Interviewer: The target is the UPF0311 protein DKK66_03455 from Aquitalea: MQTVHAPPPLQLWLNLSVNIGPEMAVGNTEDGYRCLYPITGGVVHGPDGLSGRVLPGGFDNYLQRADGVGIMDARYAVQLDDGAVLLVHNRGFLHLSPAGAALERNGVWPVPAELYHCRCQPEIRTGAGPHHWVNHQVFVGTVHYPLADRVDIAIYRLA

The starting design is an 84-residue minibinder: STAAERRERERQRELALAPPKERAMILKIEALVEELRALSEATGDPELRVPDDVSGRRGAAMLGPEYIAQVQAFVRQLIEEMKQ

Predicted complex (target, then binder):
Amino acid sequence: MQTVHAPPPLQLWLNLSVNIGPEMAVGNTEDGYRCLYPITGGVVHGPDGLSGRVLPGGFDNYLQRADGVGIMDARYAVQLDDGAVLLVHNRGFLHLSPAGAALERNGVWPVPAELYHCRCQPEIRTGAGPHHWVNHQVFVGTVHYPLADRVDIAIYRLA
Amino acid sequence: STAAERRERERQRELALAPPKERAMILKIEALVEELRALSEATGDPELRVPDDVSGRRGAAMLGPEYIAQVQAFVRQLIEEMKQ
Repeated sequence: MQTVHAPPPLQLWLNLSVNIGPEMAVGNTEDGYRCLYPITGGVVHGPDGLSGRVLPGGFDNYLQRADGVGIMDARYAVQLDDGAVLLVHNRGFLHLSPAGAALERNGVWPVPAELYHCRCQPEIRTGAGPHHWVNHQVFVGTVHYPLADRVDIAIYRLA
Repeated sequence: STAAERRERERQRELALAPPKERAMILKIEALVEELRALSEATGDPELRVPDDVSGRRGAAMLGPEYIAQVQAFVRQLIEEMKQ
């Protein structure tokens, strides 16, 4: 029985809708198939009416491993409406079921959420101001693909 | 190896790893894709592009939004049938 260290709660902080452009193929590398997804914009919502936008100009440096697992590695900035800028480095895994992989292989994307599991570990940094607390926090997130050009990310603080 | 050979190796791996009910679902998905490919050839519909060399999930929407929605509805029906 473990009574000293109860599991910490997850506290939802931000919901992001990130827009991406078309795949920019790098090709097969020693660690798998690699491509870039340019980040073209998006919106951000948080608690108490906090809102903002995803700045264009970032990229997801995406890797599909030989076993089919996708590794996201995205870097971008968020500008919040209160003026703060968040620097995001988001890494995670996309694991498709065999049926999801069959759809993707045949050019059908997005696939229903039941056919994948996608989770991430965003690192977030910011300067002085009301959000400075983020600089020493651990975040985790869930990722969904509602459209071919949109990625929905829910970011939770590990409290 | 060629892109087609790589794609076929991936397909065989996916089928070998899939549980029997999911394997049947994959075959039904592939049959639907073949029908869409045939329709694309017959009509020339730009919303039904099925390119020969499609790498994974790479965001290129080869089907227009209405066709994607129909495929997703079909797949969701198959998922519900598998739960029985």

Where do they meet?

Designer: Mainly along target residues S97 to L115, a short helix and its flanking loops. Binder helices 1 and 2 lie against that helix, helix 3 covers the loop after it, and the binder loop around R58 reaches toward the target's strands. All structures and binding changes here are computed predictions, not measurements.

Interviewer: Does the candidate with V33S and A61V outperform the start?

Designer: No, it is predicted to bind far worse. In helix 2, V33 rests against target N106, and serine keeps that contact and adds a hydrogen bond. The new loop valine only grazes target N106 and G107. These contacts don't explain the drop.

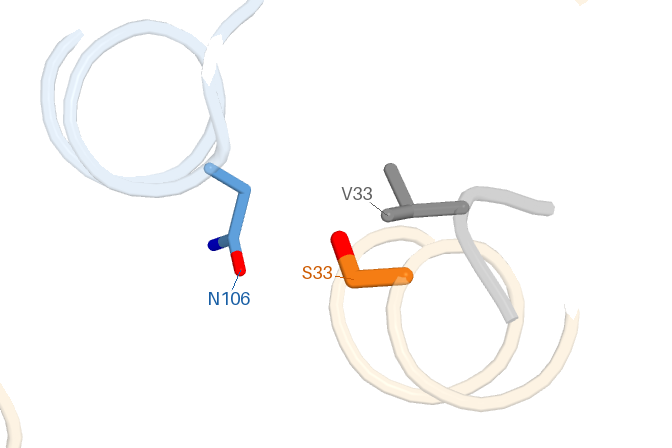
V33S beside target N106, with the old side chain gray, the new one orange and target residues blue. Only one of the repeated predictions is pictured each time, with dashes for its possible hydrogen bonds; the description keeps to bonds found in a majority of the models.

Interviewer: If we instead introduce I29L and G59I, should we expect improvement?

Designer: No, expect a steep decline. I29 in helix 2 sits against target L103, while loop residue G59 skims target E23. The candidate has no reliable placement on the target. Perhaps the loop needs glycine's flexibility, or leucine's different branching fits poorly.

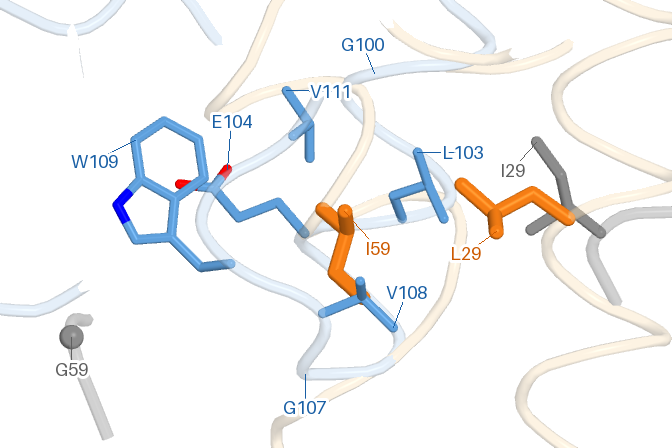
I29L and G59I overlaid on the parent pose, near target L103, E104, V108 and W109.

Interviewer: Do V75L and R76E hurt or help?

Designer: They hurt predicted binding badly. Both helix 3 residues lean on target P112, and V75 also meets L103. With a longer side chain at 75 and a reversed charge at 76, the binding arrangement becomes uncertain.

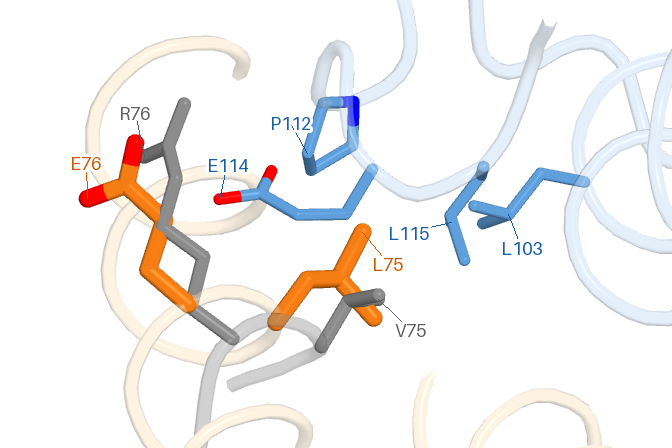
V75L and R76E with target L103, P112, E114 and L115.

Interviewer: Are E22W and V54L positive, negative or null for affinity?

Designer: Strongly negative, the prediction says. E22 in helix 2 hydrogen-bonds to target S97 and the A99 backbone, while loop residue V54 hardly reaches the target. No dependable complex emerges, possibly because tryptophan cannot accept those bonds.

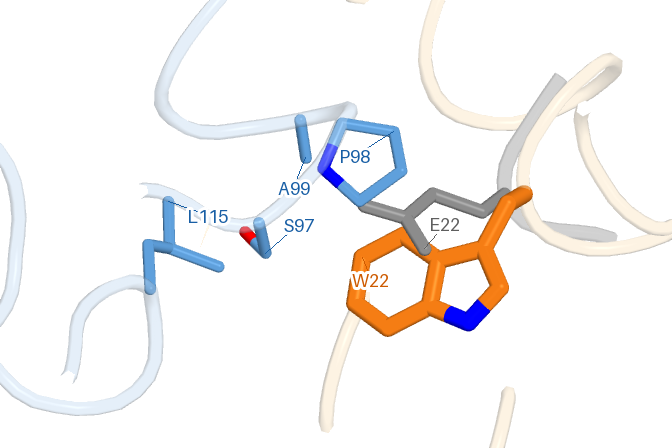
E22W with target S97, P98, A99 and L115.

Interviewer: Does R58F with I79Y beat the parent sequence?

Designer: No, its modelled binding falls far short. Loop residue R58 lies against target Y62, and I79 in helix 3 against target L115. The doubly aromatic candidate cannot be placed with confidence, so its contacts are unknown.

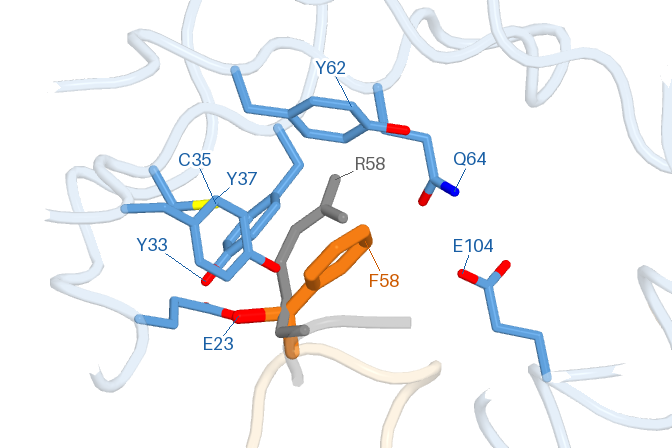
R58F with target E23, Y37, Y62 and E104.

Interviewer: Should I26A and E30W improve the binder?

Designer: No, expect no meaningful change. In helix 2, I26 covers target P98, A99 and A102, whereas alanine reaches only P98. Tryptophan gives up E30's salt bridge to target R105 but lies over A102 and N106, which may compensate for the smaller neighbour. The start remains the parent sequence.

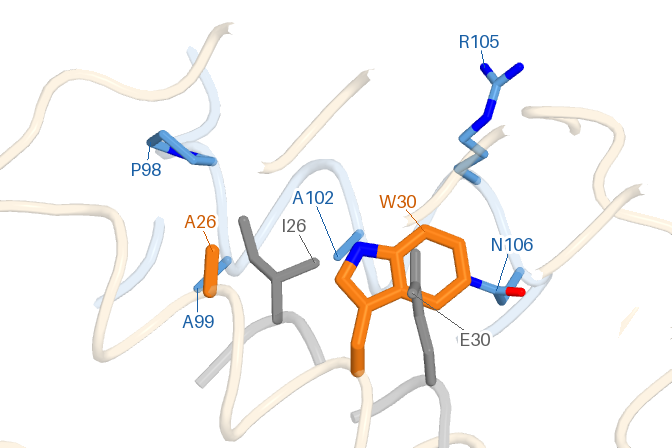
I26A and E30W with target P98, A102, R105 and N106.

Interviewer: Do E22V and R57K help or hurt?

Designer: They hurt predicted binding. Lysine preserves the binder loop's contact with target E104. Valine still touches target P98 but loses the hydrogen bonds to S97 and A99, which seems the likelier cost.

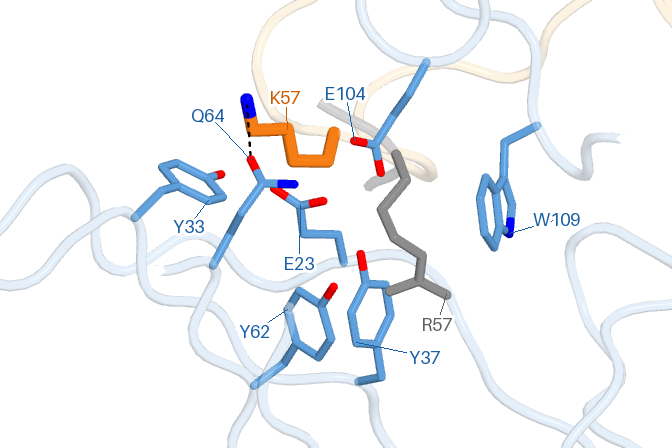
R57K with target Y33, Q64 and E104.

Interviewer: How do you rate I26N with G56Y?

Designer: Very negative for expected affinity. Asparagine puts a polar group where I26 meets the target's nonpolar P98, A99 and A102, and tyrosine adds bulk to the loop near target E104 and R105. Either could be why no convincing pose appears.

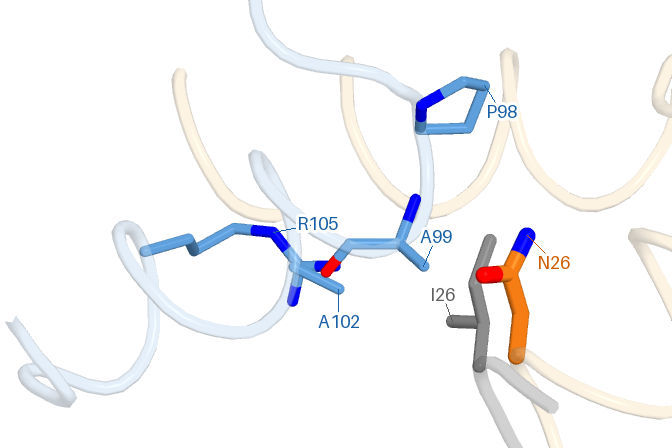
I26N overlaid on the parent pose, near target P98, A99, A102 and R105.

Interviewer: Is the candidate with R13Y and I79H a better binder?

Designer: No, it is predicted to be much poorer. In helix 1, tyrosine loses R13's hydrogen bond to the target's A66 backbone. Histidine at 79 meets target E114 instead of L115, giving up a hydrophobic pairing. Both losses may matter.

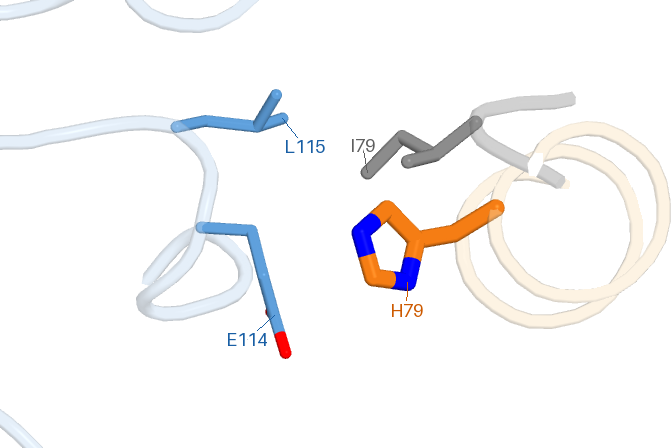
I79H with target E114 and L115.

Interviewer: Would R57V and V75E bring an improvement?

Designer: No, expect a decline. V57 keeps target E104 and adds Y33, Q64 and a backbone hydrogen bond to E23. However, E75 sets a charge against the target's nonpolar L103 and P112, and binder Q72 and R76 lose contacts nearby, which may outweigh those gains.

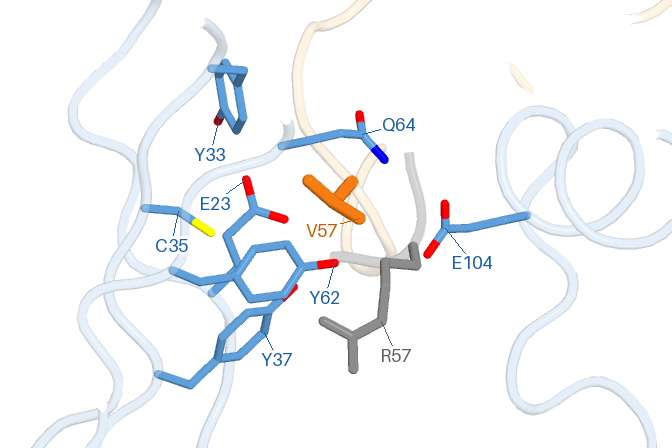
R57V with target E23, Y33, Q64 and E104.

Interviewer: Do R13N and R57F hurt or help?

Designer: They hurt severely, as modelled. R13 reaches the target's A66 backbone and R57 rests on target E104, but this candidate finds no trustworthy fit. Asparagine may be too short, and a phenyl ring may suit the acidic E104 poorly.

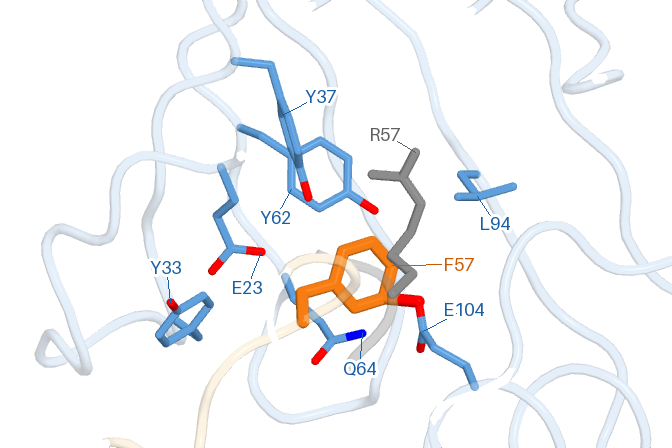
R57F with target Y33, Y62, Q64 and E104.

Interviewer: How would you rate R37Y with V75I?

Designer: Negative for predicted affinity. R37 in helix 2 only brushes target N106, whereas tyrosine hydrogen-bonds to its backbone, and isoleucine retains target L103 and P112. The contacts show no clear cause, though crowding at 75 is possible.

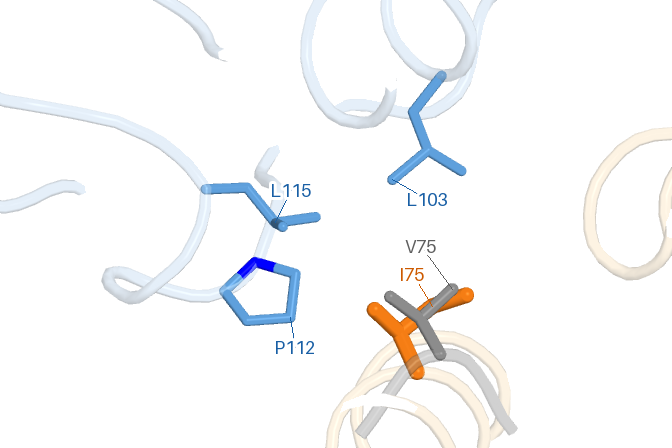
V75I with target L103, P112 and L115.

Interviewer: Does the candidate with E30N and S55G outperform the parent sequence?

Designer: Yes, by a wide predicted margin, and it becomes the parent sequence. N30 loses the salt bridge to target R105, and loop residue 55 loses its faint touch on target E23 and Y33, so these contacts don't explain the gain. Elsewhere, binder L63 meets target G107 and binder K83 forms a salt bridge with target E114. Glycine may let the loop settle differently, but the two edits cannot be separated.

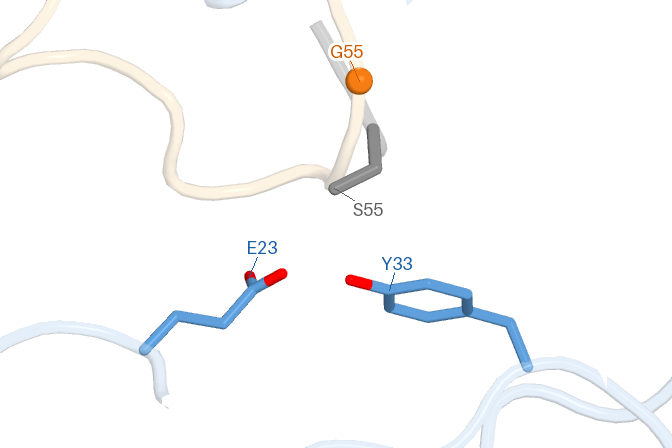
S55G with target E23 and Y33.

Interviewer: If we add L17W and M25V, should the binder improve?

Designer: No, expect a large decline. L17 in helix 1 just grazes target P98, and M25 in helix 2 lies on target A99. The edited binder's position is unresolved. Tryptophan may be too bulky, or valine too short and less suited to a helix.

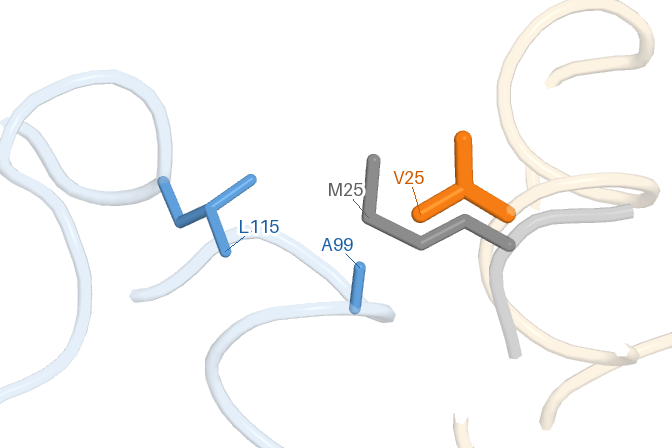
M25V with target A99 and L115.

Interviewer: Do E10T and R58L help or hurt?

Designer: They hurt computed binding greatly. In this parent sequence, E10 in helix 1 touches target R105, while R58 hydrogen-bonds to target Y37 and lies against W109. No reliable complex forms, perhaps because leucine lacks arginine's reach and polar tip, or because threonine removes a negative charge near R105.

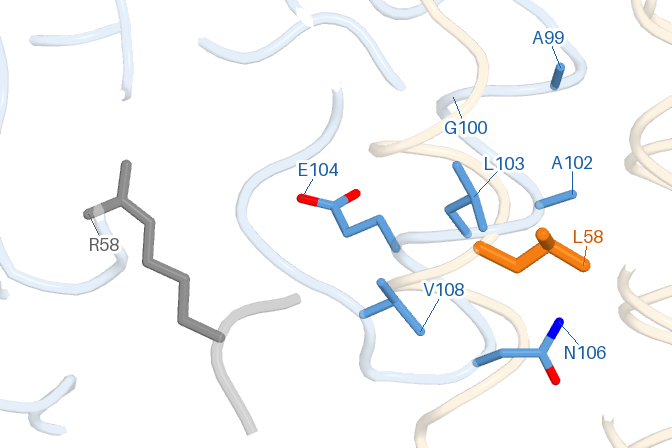
R58L overlaid on the parent pose, near target L103, E104, N106 and V108.

Interviewer: Are N30D and V75A positive, negative or null?

Designer: Positive for predicted affinity, and both are carried forward. Where N30 scarcely reaches target N106, aspartate hydrogen-bonds to it and restores a salt bridge to R105. A75 keeps target L103 but lets go of P112. Either edit could contribute: the charge pairing looks favorable, and a small, helix-friendly alanine may seat helix 3 more comfortably.

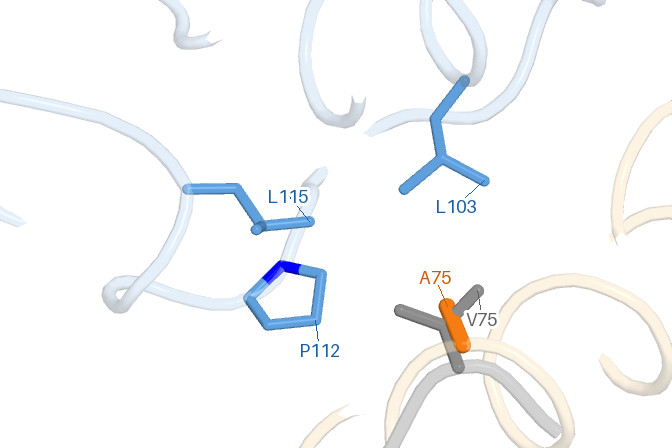
V75A with target L103, P112 and L115.

Interviewer: Does E14F with Q72S beat that parent sequence?

Designer: No, it is predicted to do far worse. E14 in helix 1 lies along target A101 and A102 and forms a salt bridge with R105; phenylalanine touches only G68 and A101. In helix 3, serine loses Q72's hydrogen bond to the target's P110 backbone and most of its contact with V108. Binder E22 also loses its hydrogen bonds, so several losses probably add up.

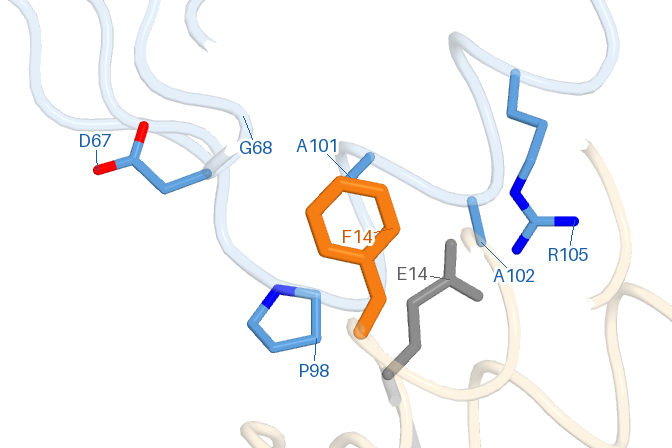
E14F with target G68, A101, A102 and R105.

Interviewer: Should we expect improvement from E10R and K83R?

Designer: No, expect about the same binding, so neither is kept. Arginine at 83, at the end of helix 3, preserves the salt bridge to target E114. R10 makes fuller contact with target R105 than E10 does, though their like charges may offset any benefit.

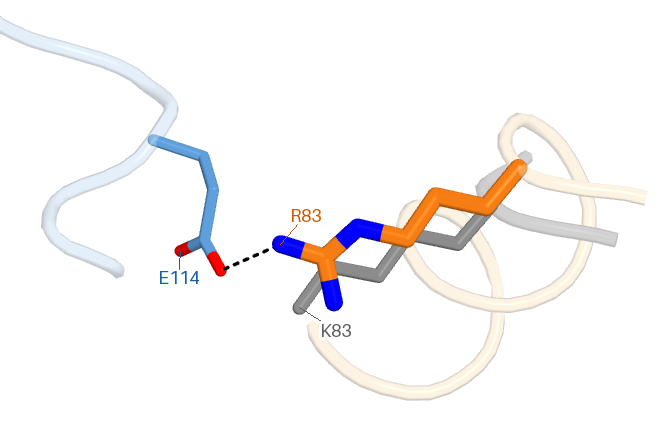
K83R with target E114.

Interviewer: Which design ranks highest overall?

Designer: The one that differs from the start by E30D, S55G and V75A, with a confidently modelled interface and far better predicted binding: STAAERRERERQRELALAPPKERAMILKIDALVEELRALSEATGDPELRVPDDVGGRRGAAMLGPEYIAQVQAFARQLIEEMKQ

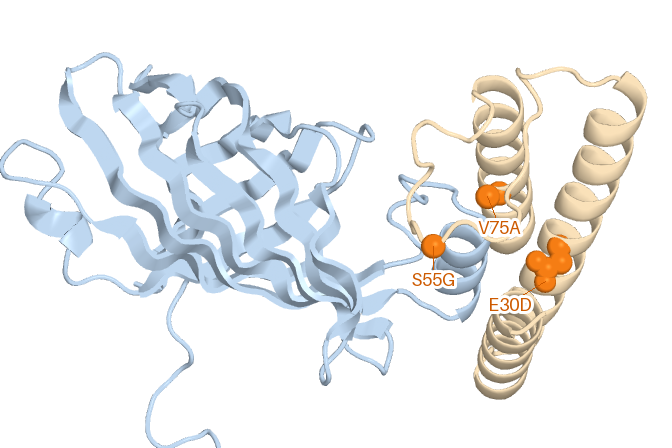
The whole final complex, target pale blue and binder pale orange, with the side chains that differ from the start as orange spheres.

Interviewer: What does this target want from a binder?

Designer: Because the edits come in pairs, single-position preferences are inferences. The predictions favor nonpolar binder residues M25, I26, I29 and I79 over the target's patch of P98, A99, A102, L103 and L115. Around them, they favor acidic side chains at 14 and 30 for target R105, glutamate at 22 for target S97 and the A99 backbone, glutamine at 72 for the target's P110 backbone, and lysine or arginine at 83 for target E114. The binder loop does best with glycine at 55 and arginines at 57 and 58 near target E104, and position 75 with a small residue. The predictions argue against bulk or charge at 75, large replacements for glycines 56 and 59, and trading the polar groups at 14, 22 or 58 for hydrophobic ones.